# A minibinder against a Haemaphysalis longicornis zinc finger protein

The starting design is a helical minibinder of 86 residues that lays its fourth helix across the target, a zinc finger DNA binding protein from Haemaphysalis longicornis.

Target sequence, possibly a single domain: MAGNAKEIMKALEDFKREMRTELRSVKDSVKFCSDTCDETKAIGAGLKALRQEIAHLLEANEALQDENKRLTRRVDELEQYTRLNNLEIKGISSDEDPVDVVKKIGDVLKEPVSSHDIDTCHRIPTRKPGETNIVVRFVRRDKRHALLAKARKQKLTTKQLGLSQANAVYVNEHLTQANKQLLGAAIARKKEVAWKFVWTSAGKVFARKDEHMDAVRIQDLSDLTKMTK

Starting design: SDIRELIADGTATFDDLFDAAKEEPDDEEIAEAFARYLERHVRNPDDADAARFQLQFEADIDEGDGNSVLKEALDVGYEVGERLEQ

The two are predicted to dock like this:
Amino acid sequence: MAGNAKEIMKALEDFKREMRTELRSVKDSVKFCSDTCDETKAIGAGLKALRQEIAHLLEANEALQDENKRLTRRVDELEQYTRLNNLEIKGISSDEDPVDVVKKIGDVLKEPVSSHDIDTCHRIPTRKPGETNIVVRFVRRDKRHALLAKARKQKLTTKQLGLSQANAVYVNEHLTQANKQLLGAAIARKKEVAWKFVWTSAGKVFARKDEHMDAVRIQDLSDLTKMTK
Amino acid sequence: SDIRELIADGTATFDDLFDAAKEEPDDEEIAEAFARYLERHVRNPDDADAARFQLQFEADIDEGDGNSVLKEALDVGYEVGERLEQ
């Protein structure tokens, strides 16, 4: 009887110790899970806050992109505005004095140009080697406009200017690179949709579907959608 | 379509004639068709300015090459424009 009691008590103590060890292990696992759940909730709240910040930053980025486009358009407009006193002349050999060429053009067109009318006059390179264009800046826009208007209504040749060959001479607006690119895009669009006319006036790009329709101004690439079949 | 067919049908556009003139710079049939097109479709001074502008800008007429079709078209553009101004 006593030997059996001693064996039972030892078995109970062993069971108690084993149970306490297993219970501590369960408690440790529950604490780990609880801590992990708390951490997961904090991560979820952080993700929500980050999503809100990303949305705010995306909205701000769009606003800055819109302002950048607006400022770029404004700069392009001002650049073109500063060129309203200018003309570009094509078809004159590199041997001729640019000022003398402009004066001869004025005489042919019956719009006399004196040295006092010219602010600056120089040659600029072209893509073709050995070929240059003349850029002239007039002191007054009225003189520039008058000369350009007459140049658009009369054929000019180098022979009329007293030069040896009878090559064509062109007097154009001095367009910015941005407006040259826009003009090229408008011409390509015109061909796509079978519109008849694209031109520039006062540095602005215009298109007309045909002789019976009103002109449409093209201010940027998005305006090309105004040109429909 | 071949430009000859478009000319015969009377359906050749400015761009058809311009592109053909670049391929055949001395062809009298294209020059005559271009002249007819300009006389038919250029009906006010602004359209005359636009036609001459496009011929000047797109052609980039070089003093050395002599595209007689485009030069004749430009001359007709000036003549039509002068008539419309009167």

All structures and effects on binding here are computed rather than measured, so they may be mistaken.

Along binder helix 4, Asp47 and Ala50 rest against target Phe197, Phe53 and Phe57 share a patch formed by target Leu183, Ile187 and Trp199, and Gln56 meets target Tyr170. On helix 5, binder Tyr78 lies along target Lys153 to Lys155. On helix 2, binder Asp15 pairs with target Lys190.

Each step makes one substitution in the binder and is compared with the running best, initially the starting design.

## Helix 2 and helix 4

The first step, p.Phe18Tyr, ranks about the same as the start and is not kept. Neither ring makes a lasting target contact from this helix 2 position, which may be why the added hydroxyl matters little.

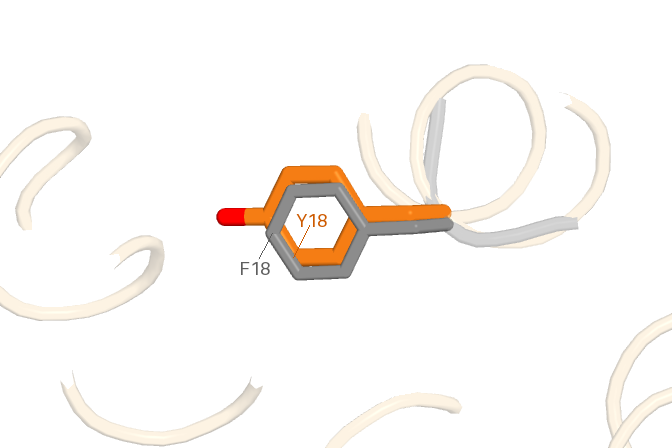
The p.Phe18Tyr site, with the old side chain gray and the new one orange; target residues, blue in close-ups, are too distant to appear here. Throughout, dashed lines are the polar contacts of just the one model drawn; some don't hold up in repeat predictions, and the text doesn't count them.

With p.Asp47Glu, the design ranks far better and becomes the running best. The aspartate on helix 4 forms a salt bridge with target Arg208 and touches target Phe197 and Glu211. Glutamate, one methylene longer, stays on Phe197 and pairs with target Lys196 instead, despite the like charge of Glu211 nearby. The binder also shifts, giving up some contacts while bringing its Asp46, Phe53 and Gln54 against target Phe197, Arg152 and Ile187, respectively. The gain may owe as much to this reseating as to the new salt bridge.

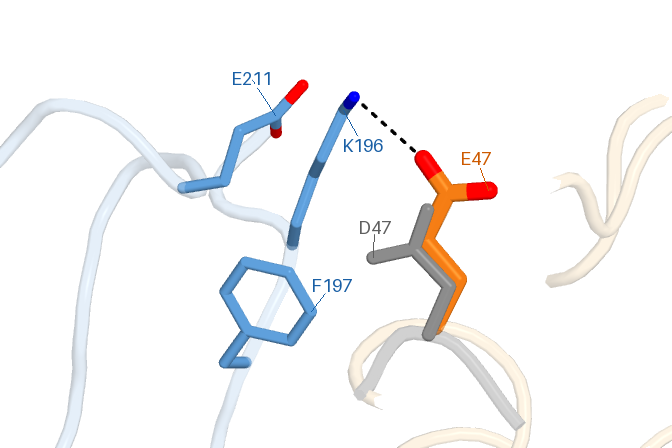
The p.Asp47Glu site with target Lys196, Phe197 and Glu211, the old binder laid onto the new pose.

Next, p.Asp60Ser is expected to give a much weaker binder and is dropped. At the end of helix 4, aspartate sits near the like charge of target Glu88 but holds target Lys90 through a salt bridge, packing and a backbone hydrogen bond. Serine only leans on target Tyr170. The pose moves, and binder Asp15 loses target Lys190 and Lys191, suggesting that the Lys90 link anchors this version of the design.

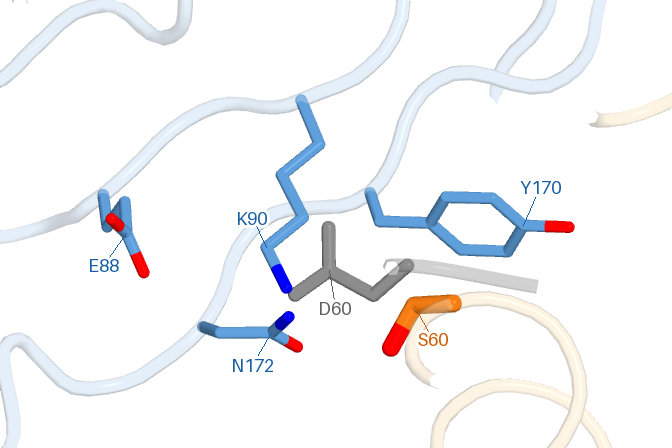
The p.Asp60Ser site with target Glu88, Lys90, Tyr170 and Asn172.

The substitution p.Ala50Glu ranks far worse, so alanine stays. Its methyl group fits against target Phe197, whereas the glutamate variant cannot be placed reliably on the target. A long, charged side chain probably has too little room and too little water against this aromatic surface.

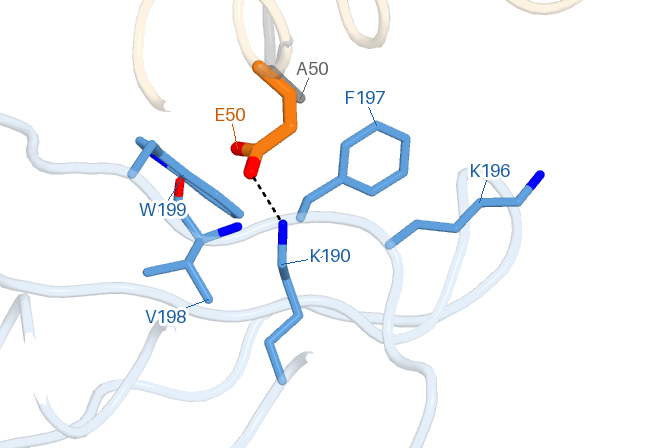
The p.Ala50Glu site with target Lys190, Lys196, Phe197, Val198 and Trp199.

Further along helix 4, p.Ala59Leu is expected to make a stronger binder and is carried forward. Both residues touch target Tyr170, but leucine plausibly covers more of the ring. Nearby contacts change too: binder Phe57 reaches target Lys180, and binder Asp60 moves its salt bridge from target Lys90 to Lys180.

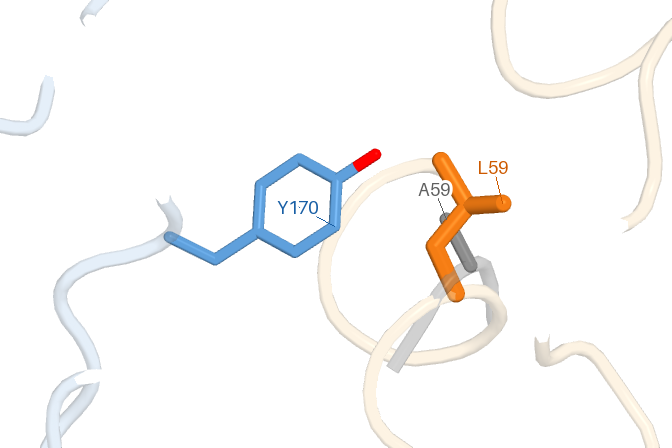
The p.Ala59Leu site with target Tyr170.

## The flanking helices and the loop before helix 4

Tried on the new running best, p.Phe18Tyr leaves the ranking essentially unchanged and is set aside. Phenylalanine has no steady partner on the target, and tyrosine only grazes target Ile187, apparently too lightly to count.

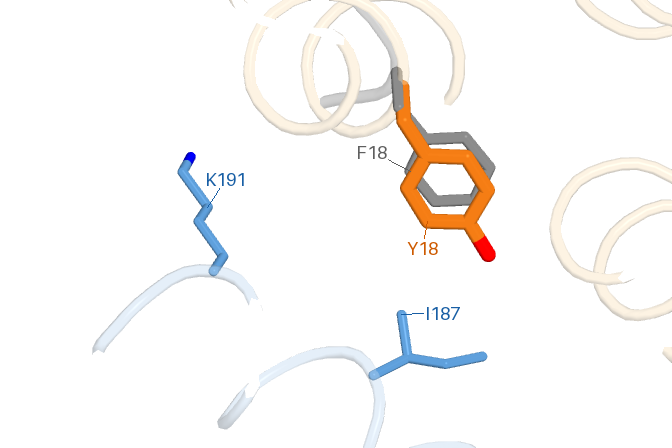
The p.Phe18Tyr site with target Ile187 and Lys191.

On helix 5, p.Tyr78Ala ranks far worse and is discarded. The tyrosine spans target Lys153, Gln154 and Lys155, and with alanine no dependable binding arrangement emerges. Long polar side chains and their backbone offer surface for a ring to lie on, and a methyl group is presumably too small to use it.

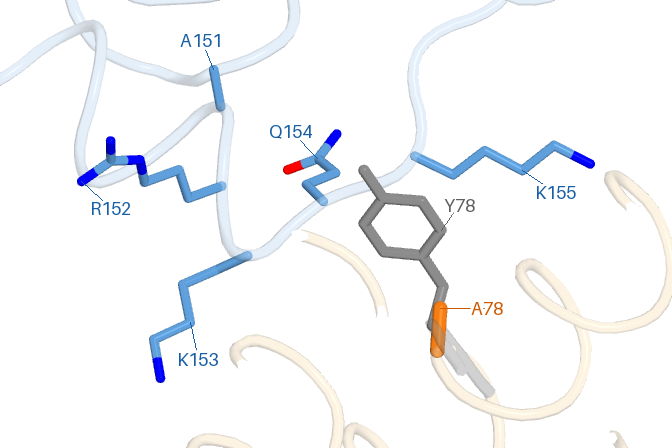
The p.Tyr78Ala site with target Ala151 through Lys155, the variant laid onto the earlier design's pose.

The loop substitution p.Asn44Ser ranks level with the running best and is not adopted. Asparagine just brushes target Glu211 and serine has no lasting contact, so there seems little to lose. Binder Asp60 also gives up its salt bridge to target Lys180 at no evident cost.

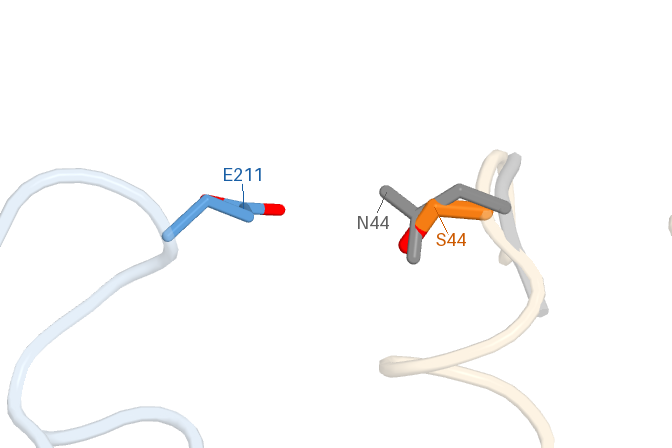
The p.Asn44Ser site with target Glu211.

## The later turns of helix 4 and the loops

Now made alongside binder Leu59, p.Asp60Ser ranks better and gives the new running best. In this background aspartate pairs with target Lys180, hydrogen-bonds to target Asn172, keeps its backbone hydrogen bond with target Lys90 and still lies near target Glu88. Serine retains only the bond to Asn172. One reading is that, with the Lys90 salt bridge already gone, relief from Glu88 repulsion outweighs what the acid provides. The same substitution ranks far worse beside binder Ala59, so a single neighbour can reverse an outcome.

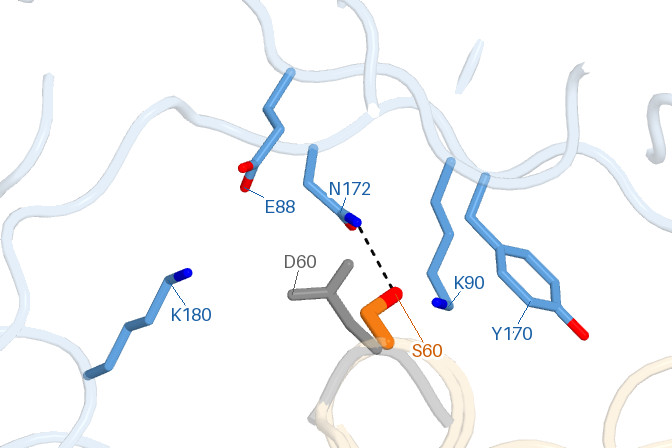
The p.Asp60Ser site with target Glu88, Lys90, Tyr170, Asn172 and Lys180.

A much weaker binder is expected from p.Phe53Ile, which is rejected. Phenylalanine reaches target Arg152, Leu183, Trp199 and Thr200, while isoleucine loses Leu183 and Thr200. Both are hydrophobic, so the site seems to need the reach and flat shape of the ring.

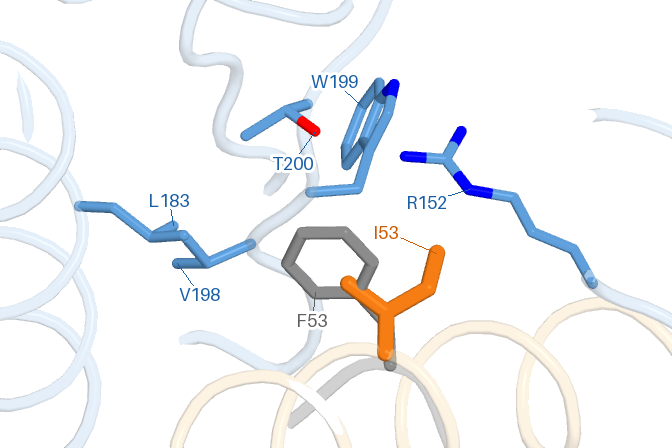
The p.Phe53Ile site with target Arg152, Leu183, Val198, Trp199 and Thr200.

In the loop after helix 4, p.Asp65Tyr ranks about the same, and aspartate stays. The acid pairs with target Lys90 but lies near target Glu131. Tyrosine instead rests against target Lys90 and Tyr170, while binder Asp62 takes up a salt bridge to Lys90, perhaps evening the trade.

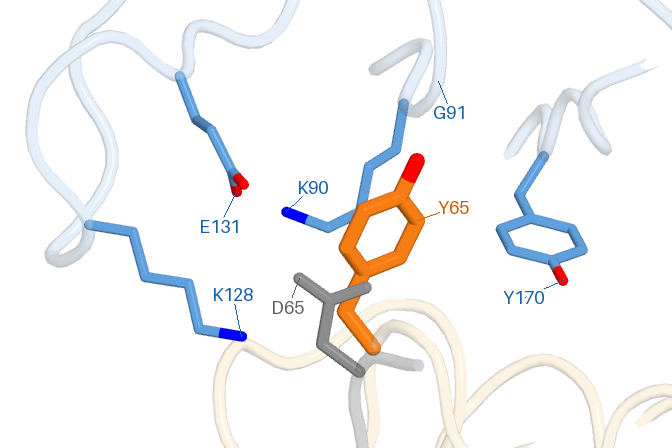
The p.Asp65Tyr site with target Lys90, Gly91, Lys128, Glu131 and Tyr170.

The charge reversal p.Glu24Arg makes no appreciable difference to the ranking and is left behind. Neither side chain steadily engages the target from this loop, which likely explains the tolerance.

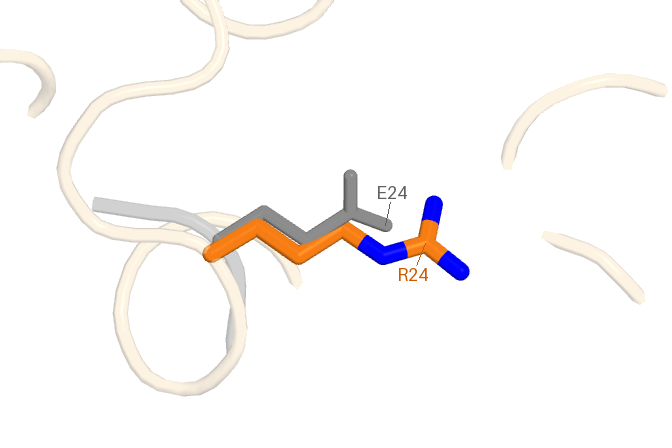
The p.Glu24Arg site, with no target residue near enough to draw.

Back on helix 4, p.Gln56His ranks far worse, and glutamine is retained. Glutamine lies against target Tyr170 and hydrogen-bonds to target Asn172 and the backbone of target Val171. Histidine keeps the packing but neither bond, and the pose shifts, parting binder Phe57 from target Lys180 and binder Leu74 from Tyr170. The rigid ring probably cannot place its polar atoms where the flexible amide does.

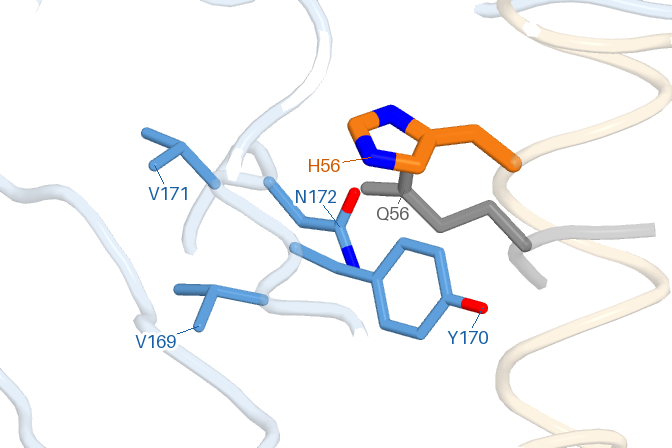
The p.Gln56His site with target Val169, Tyr170, Val171 and Asn172.

With p.Asp65Asn, predicted binding is about as strong as before, so the running best stands. The neutral amide gives up the salt bridge to target Lys90 but hydrogen-bonds to target Glu131, formerly a like charge. These effects may cancel.

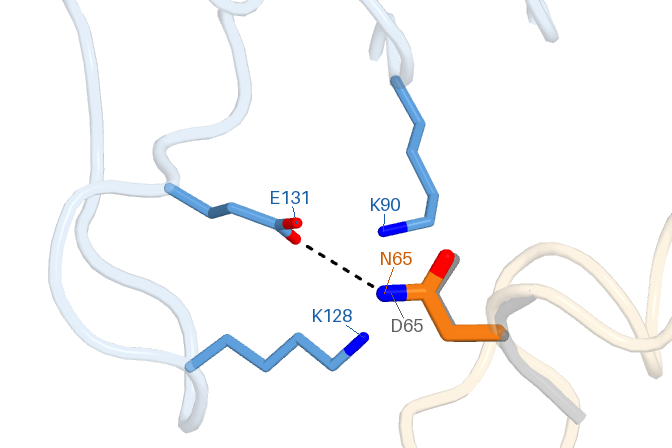
The p.Asp65Asn site with target Lys90, Lys128 and Glu131.

## Around target Lys190, Tyr170 and Lys90

On helix 2, p.Asp15Glu ranks on a par with the running best and is not taken up. Either acid pairs with target Lys190 and touches target Lys191, whose flexible side chains can presumably absorb the extra length.

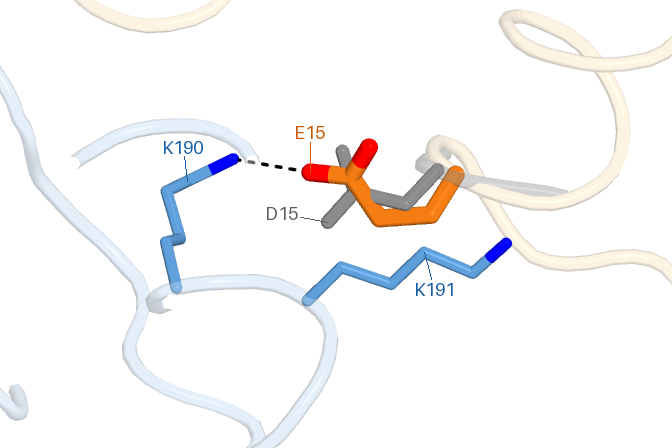
The p.Asp15Glu site with target Lys190 and Lys191.

The ranking hardly moves with p.Leu59Ile, and leucine remains. Both isomers sit against target Tyr170, suggesting that hydrophobic bulk matters more here than where the side chain branches.

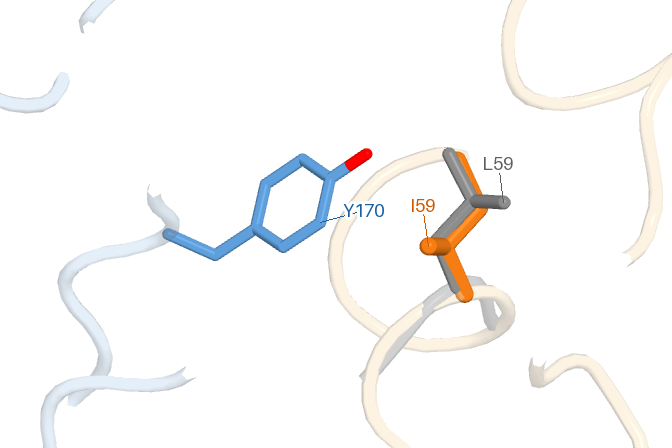
The p.Leu59Ile site with target Tyr170.

The substitution p.Asp65Glu ranks about the same and is not kept. Glutamate adds packing against target Lys90 and Lys128 but, like aspartate, pairs with Lys90 while lying near target Glu131. The unchanged balance of charges may explain the result.

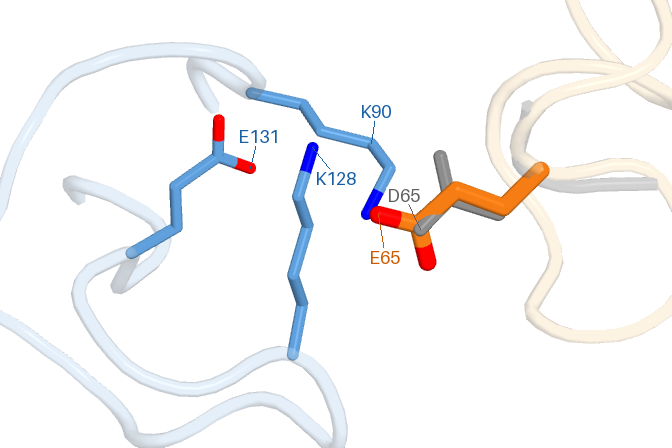
The p.Asp65Glu site with target Lys90, Lys128 and Glu131.

## The interface as a whole

The overall best design carries p.Asp47Glu, p.Ala59Leu and p.Asp60Ser. It ranks far better than the start, and its interface is predicted with confidence.

Final design: SDIRELIADGTATFDDLFDAAKEEPDDEEIAEAFARYLERHVRNPDEADAARFQLQFELSIDEGDGNSVLKEALDVGYEVGERLEQ

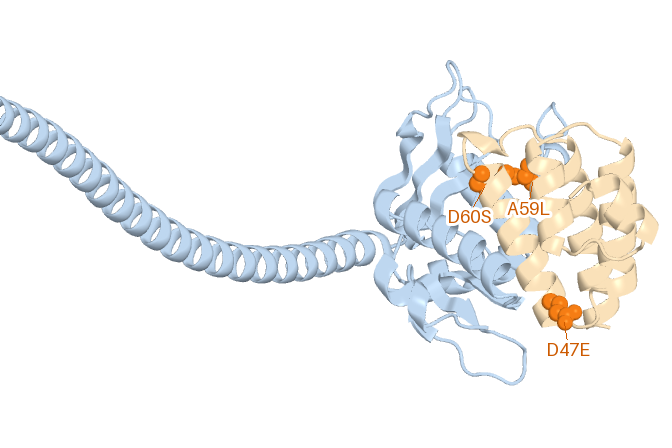
The final complex, with the target pale blue, the binder pale orange and side chains that differ from the start as orange spheres.

The predictions favor a binder whose helix 4 carries the interface, supported by a large aromatic residue, Tyr78, on helix 5. Along helix 4 they favor a glutamate at 47 that reaches target Lys196, a small residue at 50 against target Phe197, an aromatic ring at 53 beside target Leu183 and Trp199, and a glutamine at 56 that bonds to target Val171 and Asn172. Leucine or isoleucine suits position 59, against target Tyr170. With Leu59 present, a small neutral serine is preferred at 60, whereas aspartate is preferred while it still forms a salt bridge with target Lys90.

Binder positions 18, 24, 44 and 65 tolerate the substitutions tried, and either acid serves at 15. The changes to avoid, on these predictions, are a long charged side chain at 50, loss of the ring at 53 or 78, and loss of the hydrogen bonds at 56.